# Changing a nanobody against a LysR family regulator

The starting design is a nanobody (VHH) set against helices and strands of a regulatory helix-turn-helix LysR family protein from Alphaproteobacteria.

Target, possibly one domain of the protein: MRDINIKAIEYFESVARLGSVTKSAEELGVSPSAVSQQIRHLETQFGVKLFRREKRRLTLTQDGEILFQTAAQAFGALRNVRSAITRQRDLRNLIIRVSPSFGVRWLGPRIAGFLADNAEWNIRIDARAGKTVA

Starting design: QVQLQESGGGLVQAGGSLRLSCTYSGQSGIIYAMGWFRQAPGKERETVATIRFATGSTQYADAVKGRFTISRDNAKDTVYLEMNSLKPEDTAVYYCASLTYSSRSGKYDNWGQGTQVTVSS

This is the structural model for those sequences.
Amino acid sequence: MRDINIKAIEYFESVARLGSVTKSAEELGVSPSAVSQQIRHLETQFGVKLFRREKRRLTLTQDGEILFQTAAQAFGALRNVRSAITRQRDLRNLIIRVSPSFGVRWLGPRIAGFLADNAEWNIRIDARAGKTVA
Amino acid sequence: QVQLQESGGGLVQAGGSLRLSCTYSGQSGIIYAMGWFRQAPGKERETVATIRFATGSTQYADAVKGRFTISRDNAKDTVYLEMNSLKPEDTAVYYCASLTYSSRSGKYDNWGQGTQVTVSS
Repeated sequence: MRDINIKAIEYFESVARLGSVTKSAEELGVSPSAVSQQIRHLETQFGVKLFRREKRRLTLTQDGEILFQTAAQAFGALRNVRSAITRQRDLRNLIIRVSPSFGVRWLGPRIAGFLADNAEWNIRIDARAGKTVA
Repeated sequence: QVQLQESGGGLVQAGGSLRLSCTYSGQSGIIYAMGWFRQAPGKERETVATIRFATGSTQYADAVKGRFTISRDNAKDTVYLEMNSLKPEDTAVYYCASLTYSSRSGKYDNWGQGTQVTVSS
């Protein structure tokens, strides 16, 4: 399995959400050049462009939107785990919708490590290629 | 914050046509979609048409299908609503709105001031 740099995906998610390399660098605590470099590496690794410059505005390509939907859900789920650890324990359920290849090859093994230490969680990876309802 | 400015409204006879424009400017986040919405007096605001920026995919309310066309001009930072075969029922204030990938609600949260469209009998 080729390793996809989780840091590069984190940088991509921030830029797509904020629309600005400069604001994303501030959020991530790094230089703007570091953000741009990681995004270029990610695009090379996938073999596609994830952003499109339209005049003076960033927009996502269709491939960029696919990655963003997955990354935003995954990082959102991970951010919620910390708050859930400190609450009264019930069975915890997360459904993470990803592309089939990303879910099986990259995210699954990393979730398995989490579950080994947090058995009260029930995490389901939904690897069907479908649109998320807004 | 993205700033939206509508134009192109006015008075037109039934069966006529108008083209609305929505110019977007400023920085707020990457736009996921833009849309046209309308509100007639005494009624709730309703969706007219939307366009996805990444794909170009469009959606229309049933009442306007076949008569209205939403489109986008990337070079001019403008979204259009081409309205044909207008009916008195189309009379409303028309609003442009945007939705960015930063939105947590999934609801259009950035709106223009509106432009009046009046269709006379």

All structures and binding outcomes here are computed rather than measured. Numbering runs sequentially along each chain and follows no antibody scheme.

In the binder's CDR1, Ile30 nestles among target Ala16, Gly19, Phe51, Leu58, Thr59 and Leu60. Arg52 of CDR2 and Tyr101 of CDR3 converge on target Glu65. The framework joins in: Tyr24 rests against target Arg57, while Arg72 and Asp77 form salt bridges with target Glu54 and Arg56, respectively.

Each step changes the parent, meaning the best design so far, and is compared with it.

## Step 1: S28T/S102T

Problem: Ser28 in CDR1 grazes target Leu18, and Ser102 in CDR3 rests against target Arg17. If the parent acquires S28T/S102T, which way does predicted binding move?

Solution: Sharply downward, so the parent stays. The variant has no reliable placement on the target. Threonine's branched side chain may crowd either loop, but the two effects cannot be separated.

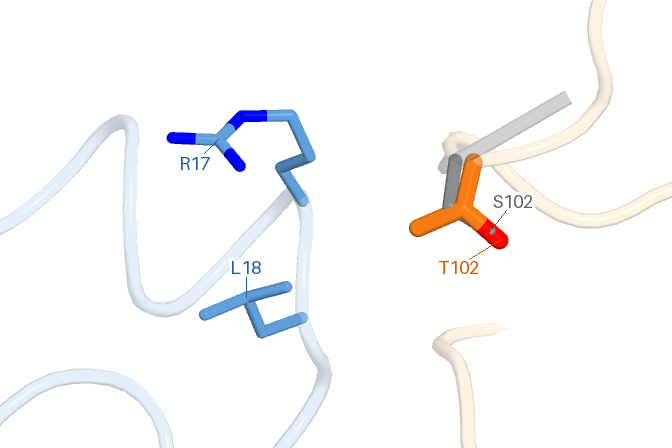
S102T near target Arg17 and Leu18, with the old side chain gray, the new one orange and target residues blue. Only one of the repeated predictions is pictured each time, with dashes for its possible hydrogen bonds; the text follows the consensus of the predictions, so the two can differ.

## Step 2: A54V/S102P

Problem: Ala54 in CDR2 lies against target Glu65, and binder Ser102 against target Arg17. What does A54V/S102P do to the strength of the complex?

Solution: It is predicted to weaken it greatly, leaving no trustworthy contacts. Valine adds bulk and proline restricts the backbone, and either could spoil the fit.

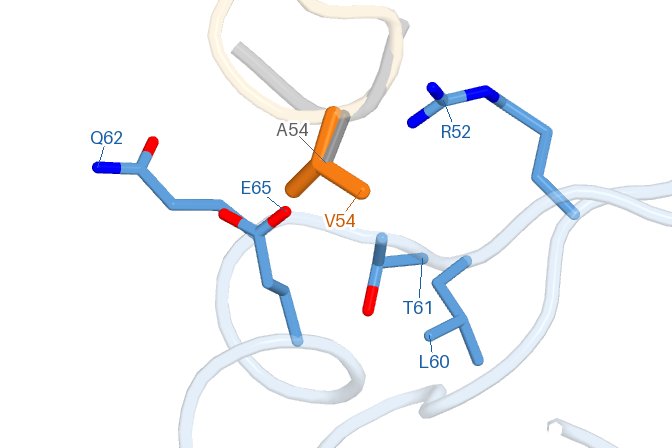
A54V near target Leu60, Gln62 and Glu65.

## Step 3: Y101E

Problem: Binder Tyr101 presses against target Leu60, Glu65 and Phe68, and hydrogen bonds to that glutamate. Is the Y101E version a better binder than the parent?

Solution: No, it is predicted to be far poorer, and its position becomes uncertain. Glutamate probably forfeits the ring's packing while bringing negative charge toward target Glu65.

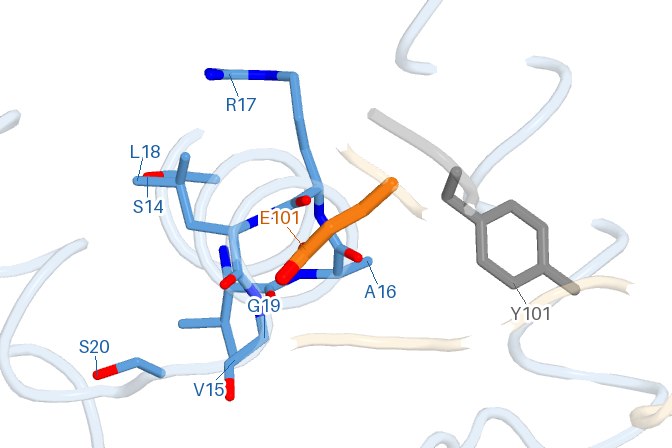
Y101E with target Ala16, Arg17 and Leu18.

## Step 4: S102Y

Problem: Binder Ser102 sits against target Arg17. Does S102Y weaken or strengthen the binder's grip?

Solution: It weakens the modelled grip severely, and no dependable arrangement emerges. Tyrosine can stack with arginine, but this position may lack room for a ring.

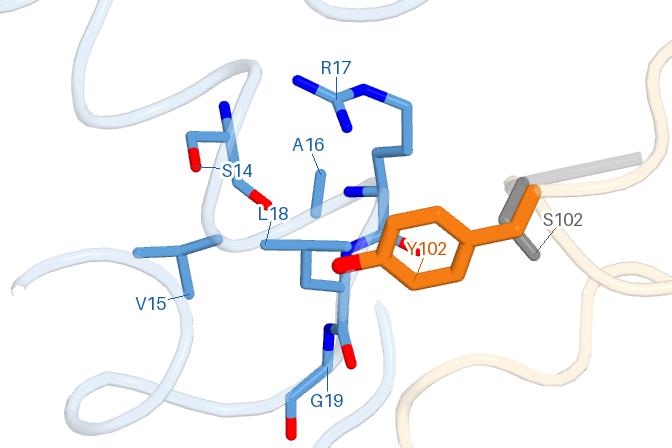
S102Y with target Ala16, Arg17 and Leu18.

## Step 5: G26D/G29S/Y101L

Problem: In CDR1, Gly26 makes a backbone hydrogen bond to target Arg57, and Gly29 brushes target Arg17, Leu18 and Gly19. Binder Tyr101 meets target Leu60, Glu65 and Phe68. Is binding better after G26D/G29S/Y101L, or not?

Solution: Not better: it is computed to be much worse, with the interface unresolved. Leucine cannot supply tyrosine's hydrogen bond, though replacing the glycines could also strain CDR1.

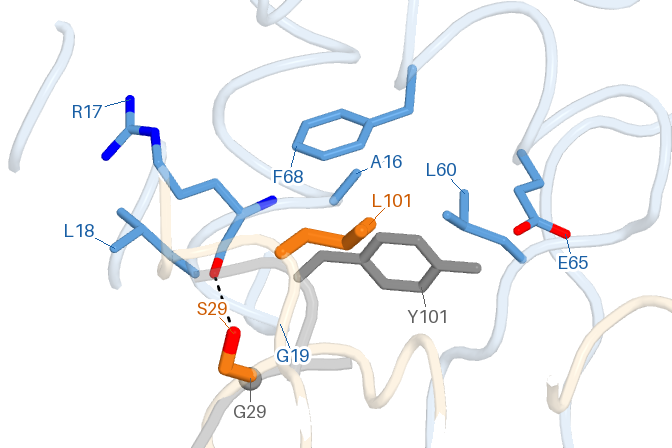
Y101L and G29S with target Arg17, Leu60, Glu65 and Phe68.

## Step 6: Y32R

Problem: Tyr32 in CDR1 only just reaches target Glu65. If we introduce Y32R, should we expect the binder to improve?

Solution: Yes, improvement is expected, and this variant becomes the parent. Arg32 forms a salt bridge with target Glu65. The gain likely comes from a long, positive side chain turning a marginal contact into a charge pair.

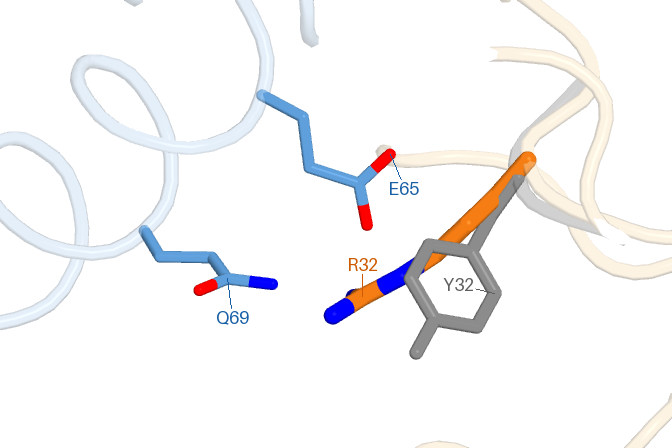
Y32R near target Glu65 and Gln69.

## Step 7: S28I/G29Y/S57I

Problem: Binder Ser28 and Gly29 skim the target around Leu18, while Ser57 in CDR2 has no lasting contact. If the parent acquires S28I/G29Y/S57I, where does predicted binding go?

Solution: Far downward, so the Y32R parent stays. The variant finds no convincing seat. A ring replacing Gly29 may distort CDR1, although either isoleucine could contribute.

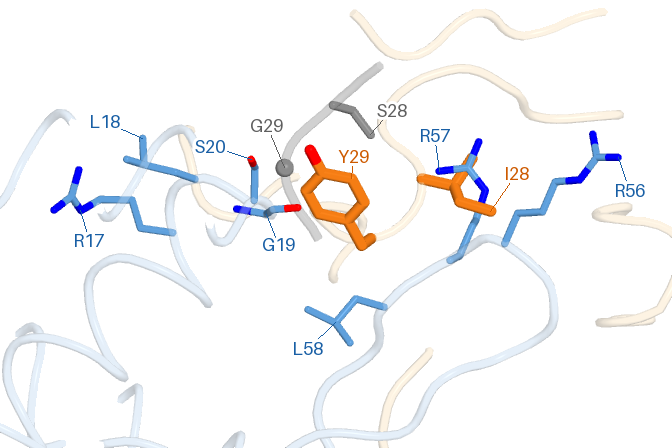
G29Y and S28I with target Leu18, Gly19 and Arg57.

## Step 8: K107E

Problem: Lys107 in CDR3 makes no persistent contact with the target. What does K107E do to the strength of the complex?

Solution: Nothing notable is predicted, and the change is not kept. Glu107 also stays out of steady contact, which probably explains why reversing the charge matters so little.

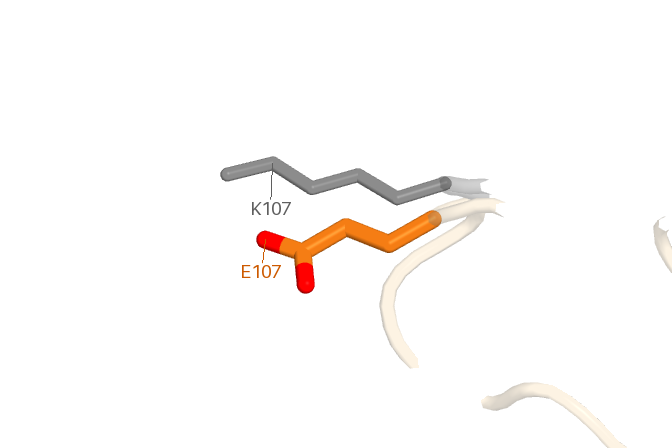
K107E, with no target residue close enough to be drawn.

## Step 9: G26D/I31T/S102A

Problem: In this parent's CDR1, Gly26 grazes target Arg57 and Ile31 leans on it. Binder Ser102 still meets target Arg17. Is the G26D/I31T/S102A version a better binder?

Solution: No, it is modelled as much poorer, and its contacts cannot be read reliably. Disturbed packing around target Arg57 and loss of the serine hydroxyl are both plausible causes.

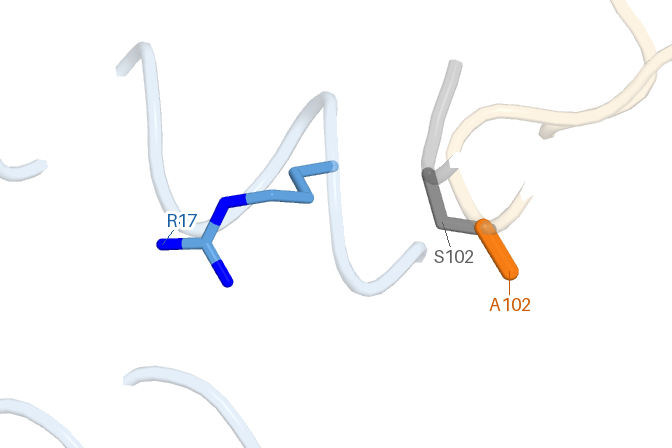
S102A beside target Arg17.

## Step 10: G29N

Problem: Binder Gly29 lightly touches target Arg17, Leu18 and Gly19. Does G29N loosen or tighten the grip?

Solution: It loosens the predicted grip greatly, leaving no settled orientation. Such light contacts hardly explain the loss. Glycine may allow a backbone turn or close approach that seats neighbouring Ile30.

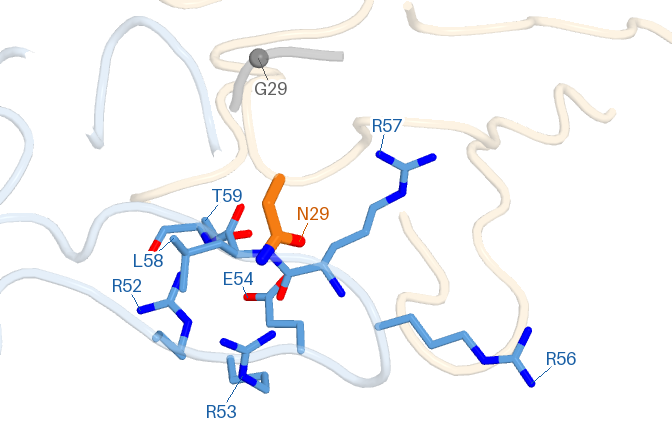
G29N with target Arg56, Arg57 and Leu58.

## Step 11: G29N/S57D/S102D

Problem: Binder Gly29 skims target Arg17 through Gly19, binder Ser57 has no regular partner, and binder Ser102 touches target Arg17. Is binding better after G29N/S57D/S102D?

Solution: No, it is predicted to be far worse, with no credible docking. Aspartate might seem a natural partner for target Arg17, but G29N is damaging alone, so neither aspartate can be judged.

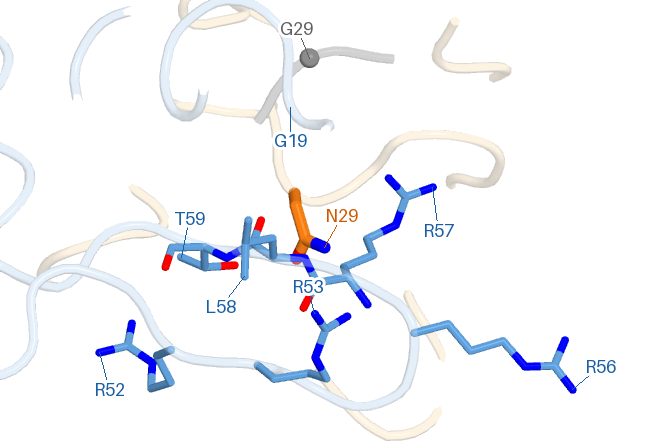
G29N with target Gly19, Arg57 and Leu58.

## Step 12: G29D/I30L/A54V

Problem: Binder Gly29 brushes target Arg17 through Gly19. Binder Ile30 fits among target Ala16, Gly19, Phe51, Leu58 and Thr59, and binder Ala54 meets target Glu65. Should we expect G29D/I30L/A54V to help?

Solution: No, expect a steep decline, with the binder's placement in doubt. Losing Gly29 may suffice, though leucine's different branching or valine's bulk could also fit badly.

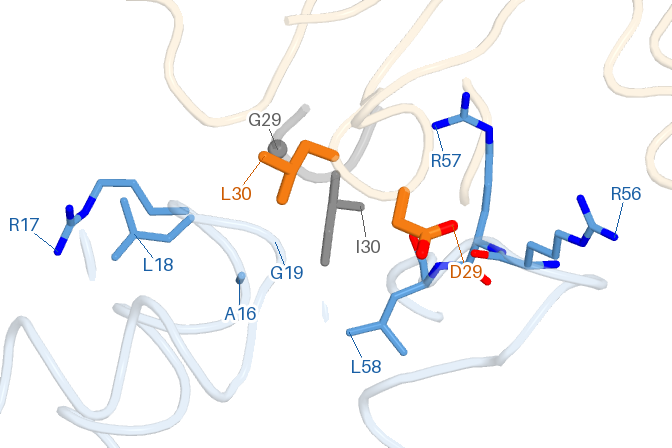
I30L and G29D with target Ala16, Gly19 and Leu58.

## Step 13: S28L/L99G

Problem: Binder Ser28 scarcely reaches target Leu18, and Leu99 in CDR3 has no sustained target contact. If the parent acquires S28L/L99G, which way does predicted binding move?

Solution: Upward, and both changes join Y32R in the new parent. Leu28 lies against target Arg57, while Gly99 has no steady partner and binder Arg32 loses its salt bridge to target Glu65. The new packing may help, or glycine may let CDR3 settle differently; neither change is tested alone.

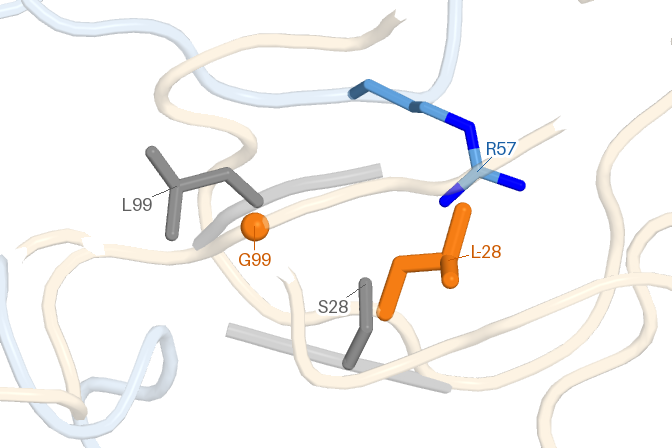
S28L and L99G with target Arg57.

## Step 14: Y101W

Problem: Binder Tyr101 still contacts target Leu60 and Phe68 and hydrogen bonds to target Glu65. What does Y101W do to the strength of the complex?

Solution: It weakens the modelled complex drastically, leaving no clear interface. Tryptophan is aromatic too, but its larger ring and differently placed hydrogen bond donor probably suit this site poorly.

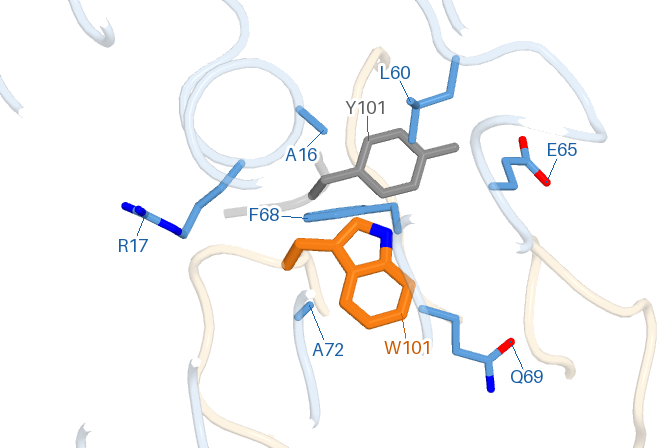
Y101W with target Leu60, Glu65 and Phe68.

## Step 15: G26D/A54E/Y101Q

Problem: Binder Gly26 makes a backbone hydrogen bond to target Arg57, while binder Ala54 and Tyr101 both touch target Glu65. Is the G26D/A54E/Y101Q version better than the parent?

Solution: No, it is predicted to bind far more poorly and cannot be placed with confidence. Glu54 on the binder could repel target Glu65, and glutamine lacks tyrosine's ring, but no single cause is isolated.

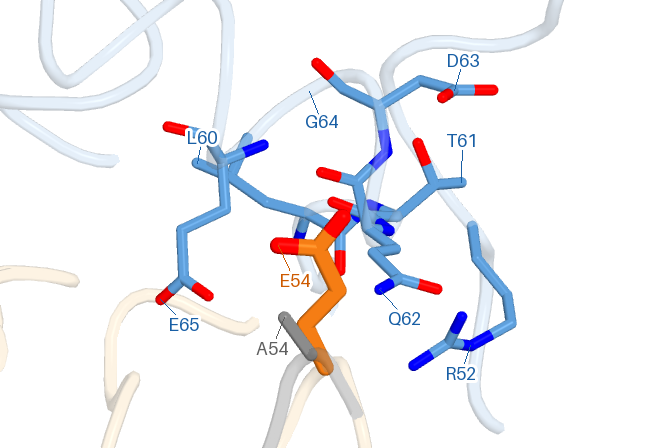
A54E near target Leu60, Gln62 and Glu65.

## Step 16: A54L/Y101F

Problem: Binder Ala54 rests on target Glu65, which also accepts a hydrogen bond from binder Tyr101. Does A54L/Y101F weaken or strengthen the grip?

Solution: It weakens the computed grip severely, and the new contacts are uncertain. Phenylalanine keeps the ring without the hydroxyl, so the lost hydrogen bond may matter, but crowding by leucine is also plausible.

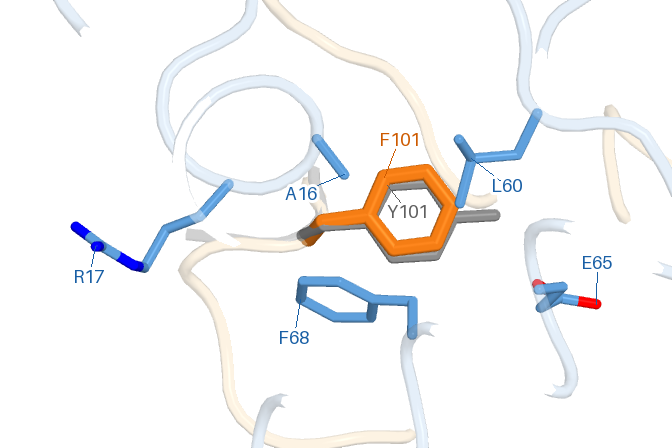
Y101F with target Leu60, Glu65 and Phe68.

## Step 17: L28G/A33S/R52H

Problem: Binder Leu28 leans on target Arg57, Ala33 in CDR1 has no consistent contact, and binder Arg52 forms a salt bridge with target Glu65. Is binding better after L28G/A33S/R52H, or not?

Solution: Better, by prediction, and all three changes enter the parent. Neither Gly28 nor Ser33 steadily touches the target. His52 sits against target Glu65 and hydrogen bonds to it, binder Arg32 regains its salt bridge there, and binder Ile30 again reaches target Leu60. The more compact histidine may make room for Arg32, though the CDR1 changes could share the credit.

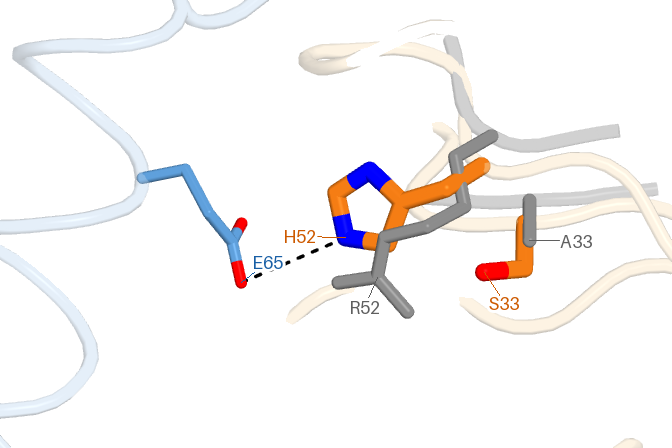
R52H and A33S with target Glu65.

## Step 18: G29D/I30M/Y101E

Problem: Binder Gly29 grazes target Gly19, binder Ile30 fills the patch around target Phe51 and Leu58, and binder Tyr101 meets target Leu60, Glu65 and Phe68. Should we expect improvement from G29D/I30M/Y101E?

Solution: No, expect a large decline, so the parent stays. No reliable complex emerges. Y101E and a replacement of Gly29 each do harm alone in earlier parents, so methionine's own effect remains unknown.

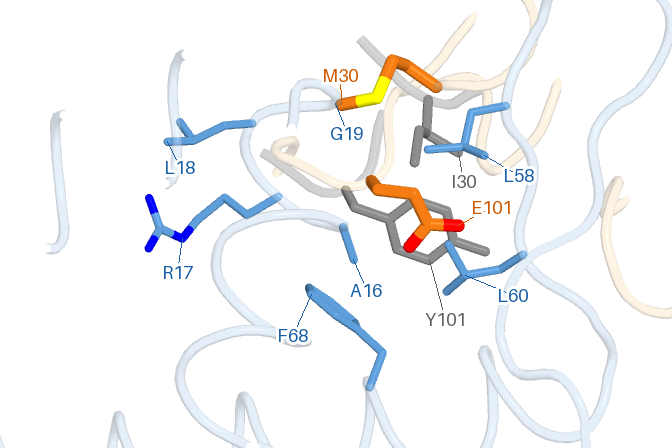
I30M and Y101E with target Ala16, Leu58, Leu60 and Phe68.

## The resulting design

The best design comes from step 17 and carries S28G/Y32R/A33S/R52H/L99G relative to the start. It is predicted to bind far better than the starting design, with moderate confidence in its interface.

Final sequence: QVQLQESGGGLVQAGGSLRLSCTYSGQGGIIRSMGWFRQAPGKERETVATIHFATGSTQYADAVKGRFTISRDNAKDTVYLEMNSLKPEDTAVYYCASGTYSSRSGKYDNWGQGTQVTVSS

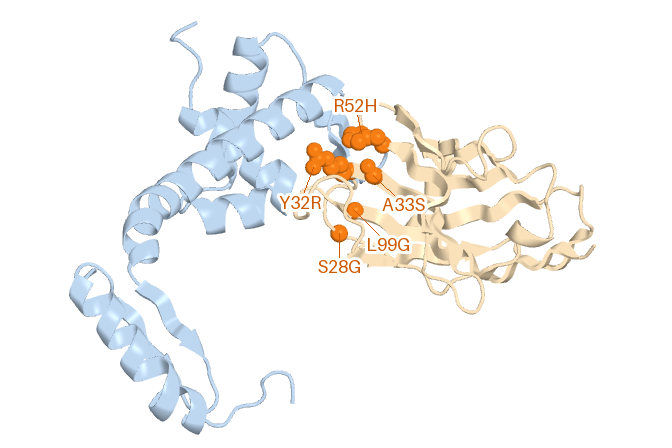
The whole final complex, with the target pale blue, the binder pale orange and side chains that differ from the start as orange spheres.

## What this target wants from a binder

The predictions favor surrounding target Glu65 with complementary binder residues: a positive Arg32, hydrogen bonds from His52 and Tyr101, and a small Ala54. Of the changes kept, only Y32R is shown to help by itself.

They also favor hydrophobic packing, with binder Ile30 among target Ala16, Phe51, Leu58 and Leu60, and the Tyr101 ring against target Leu60 and Phe68. Framework contacts with target Glu54, Lys55 and Arg57 extend the interface, although no step tests those framework positions.

The predictions argue against replacing binder Gly29, putting a bulky ring at Ser102, or exchanging Tyr101 for glutamate or even tryptophan. Binder Gly26, Ile30 and Ala54 also look worth keeping, though they change only in combinations. Position 28 accepts serine, leucine or glycine, and position 107 tolerates a charge reversal, so the predictions favor varying such edge positions while preserving the central fit.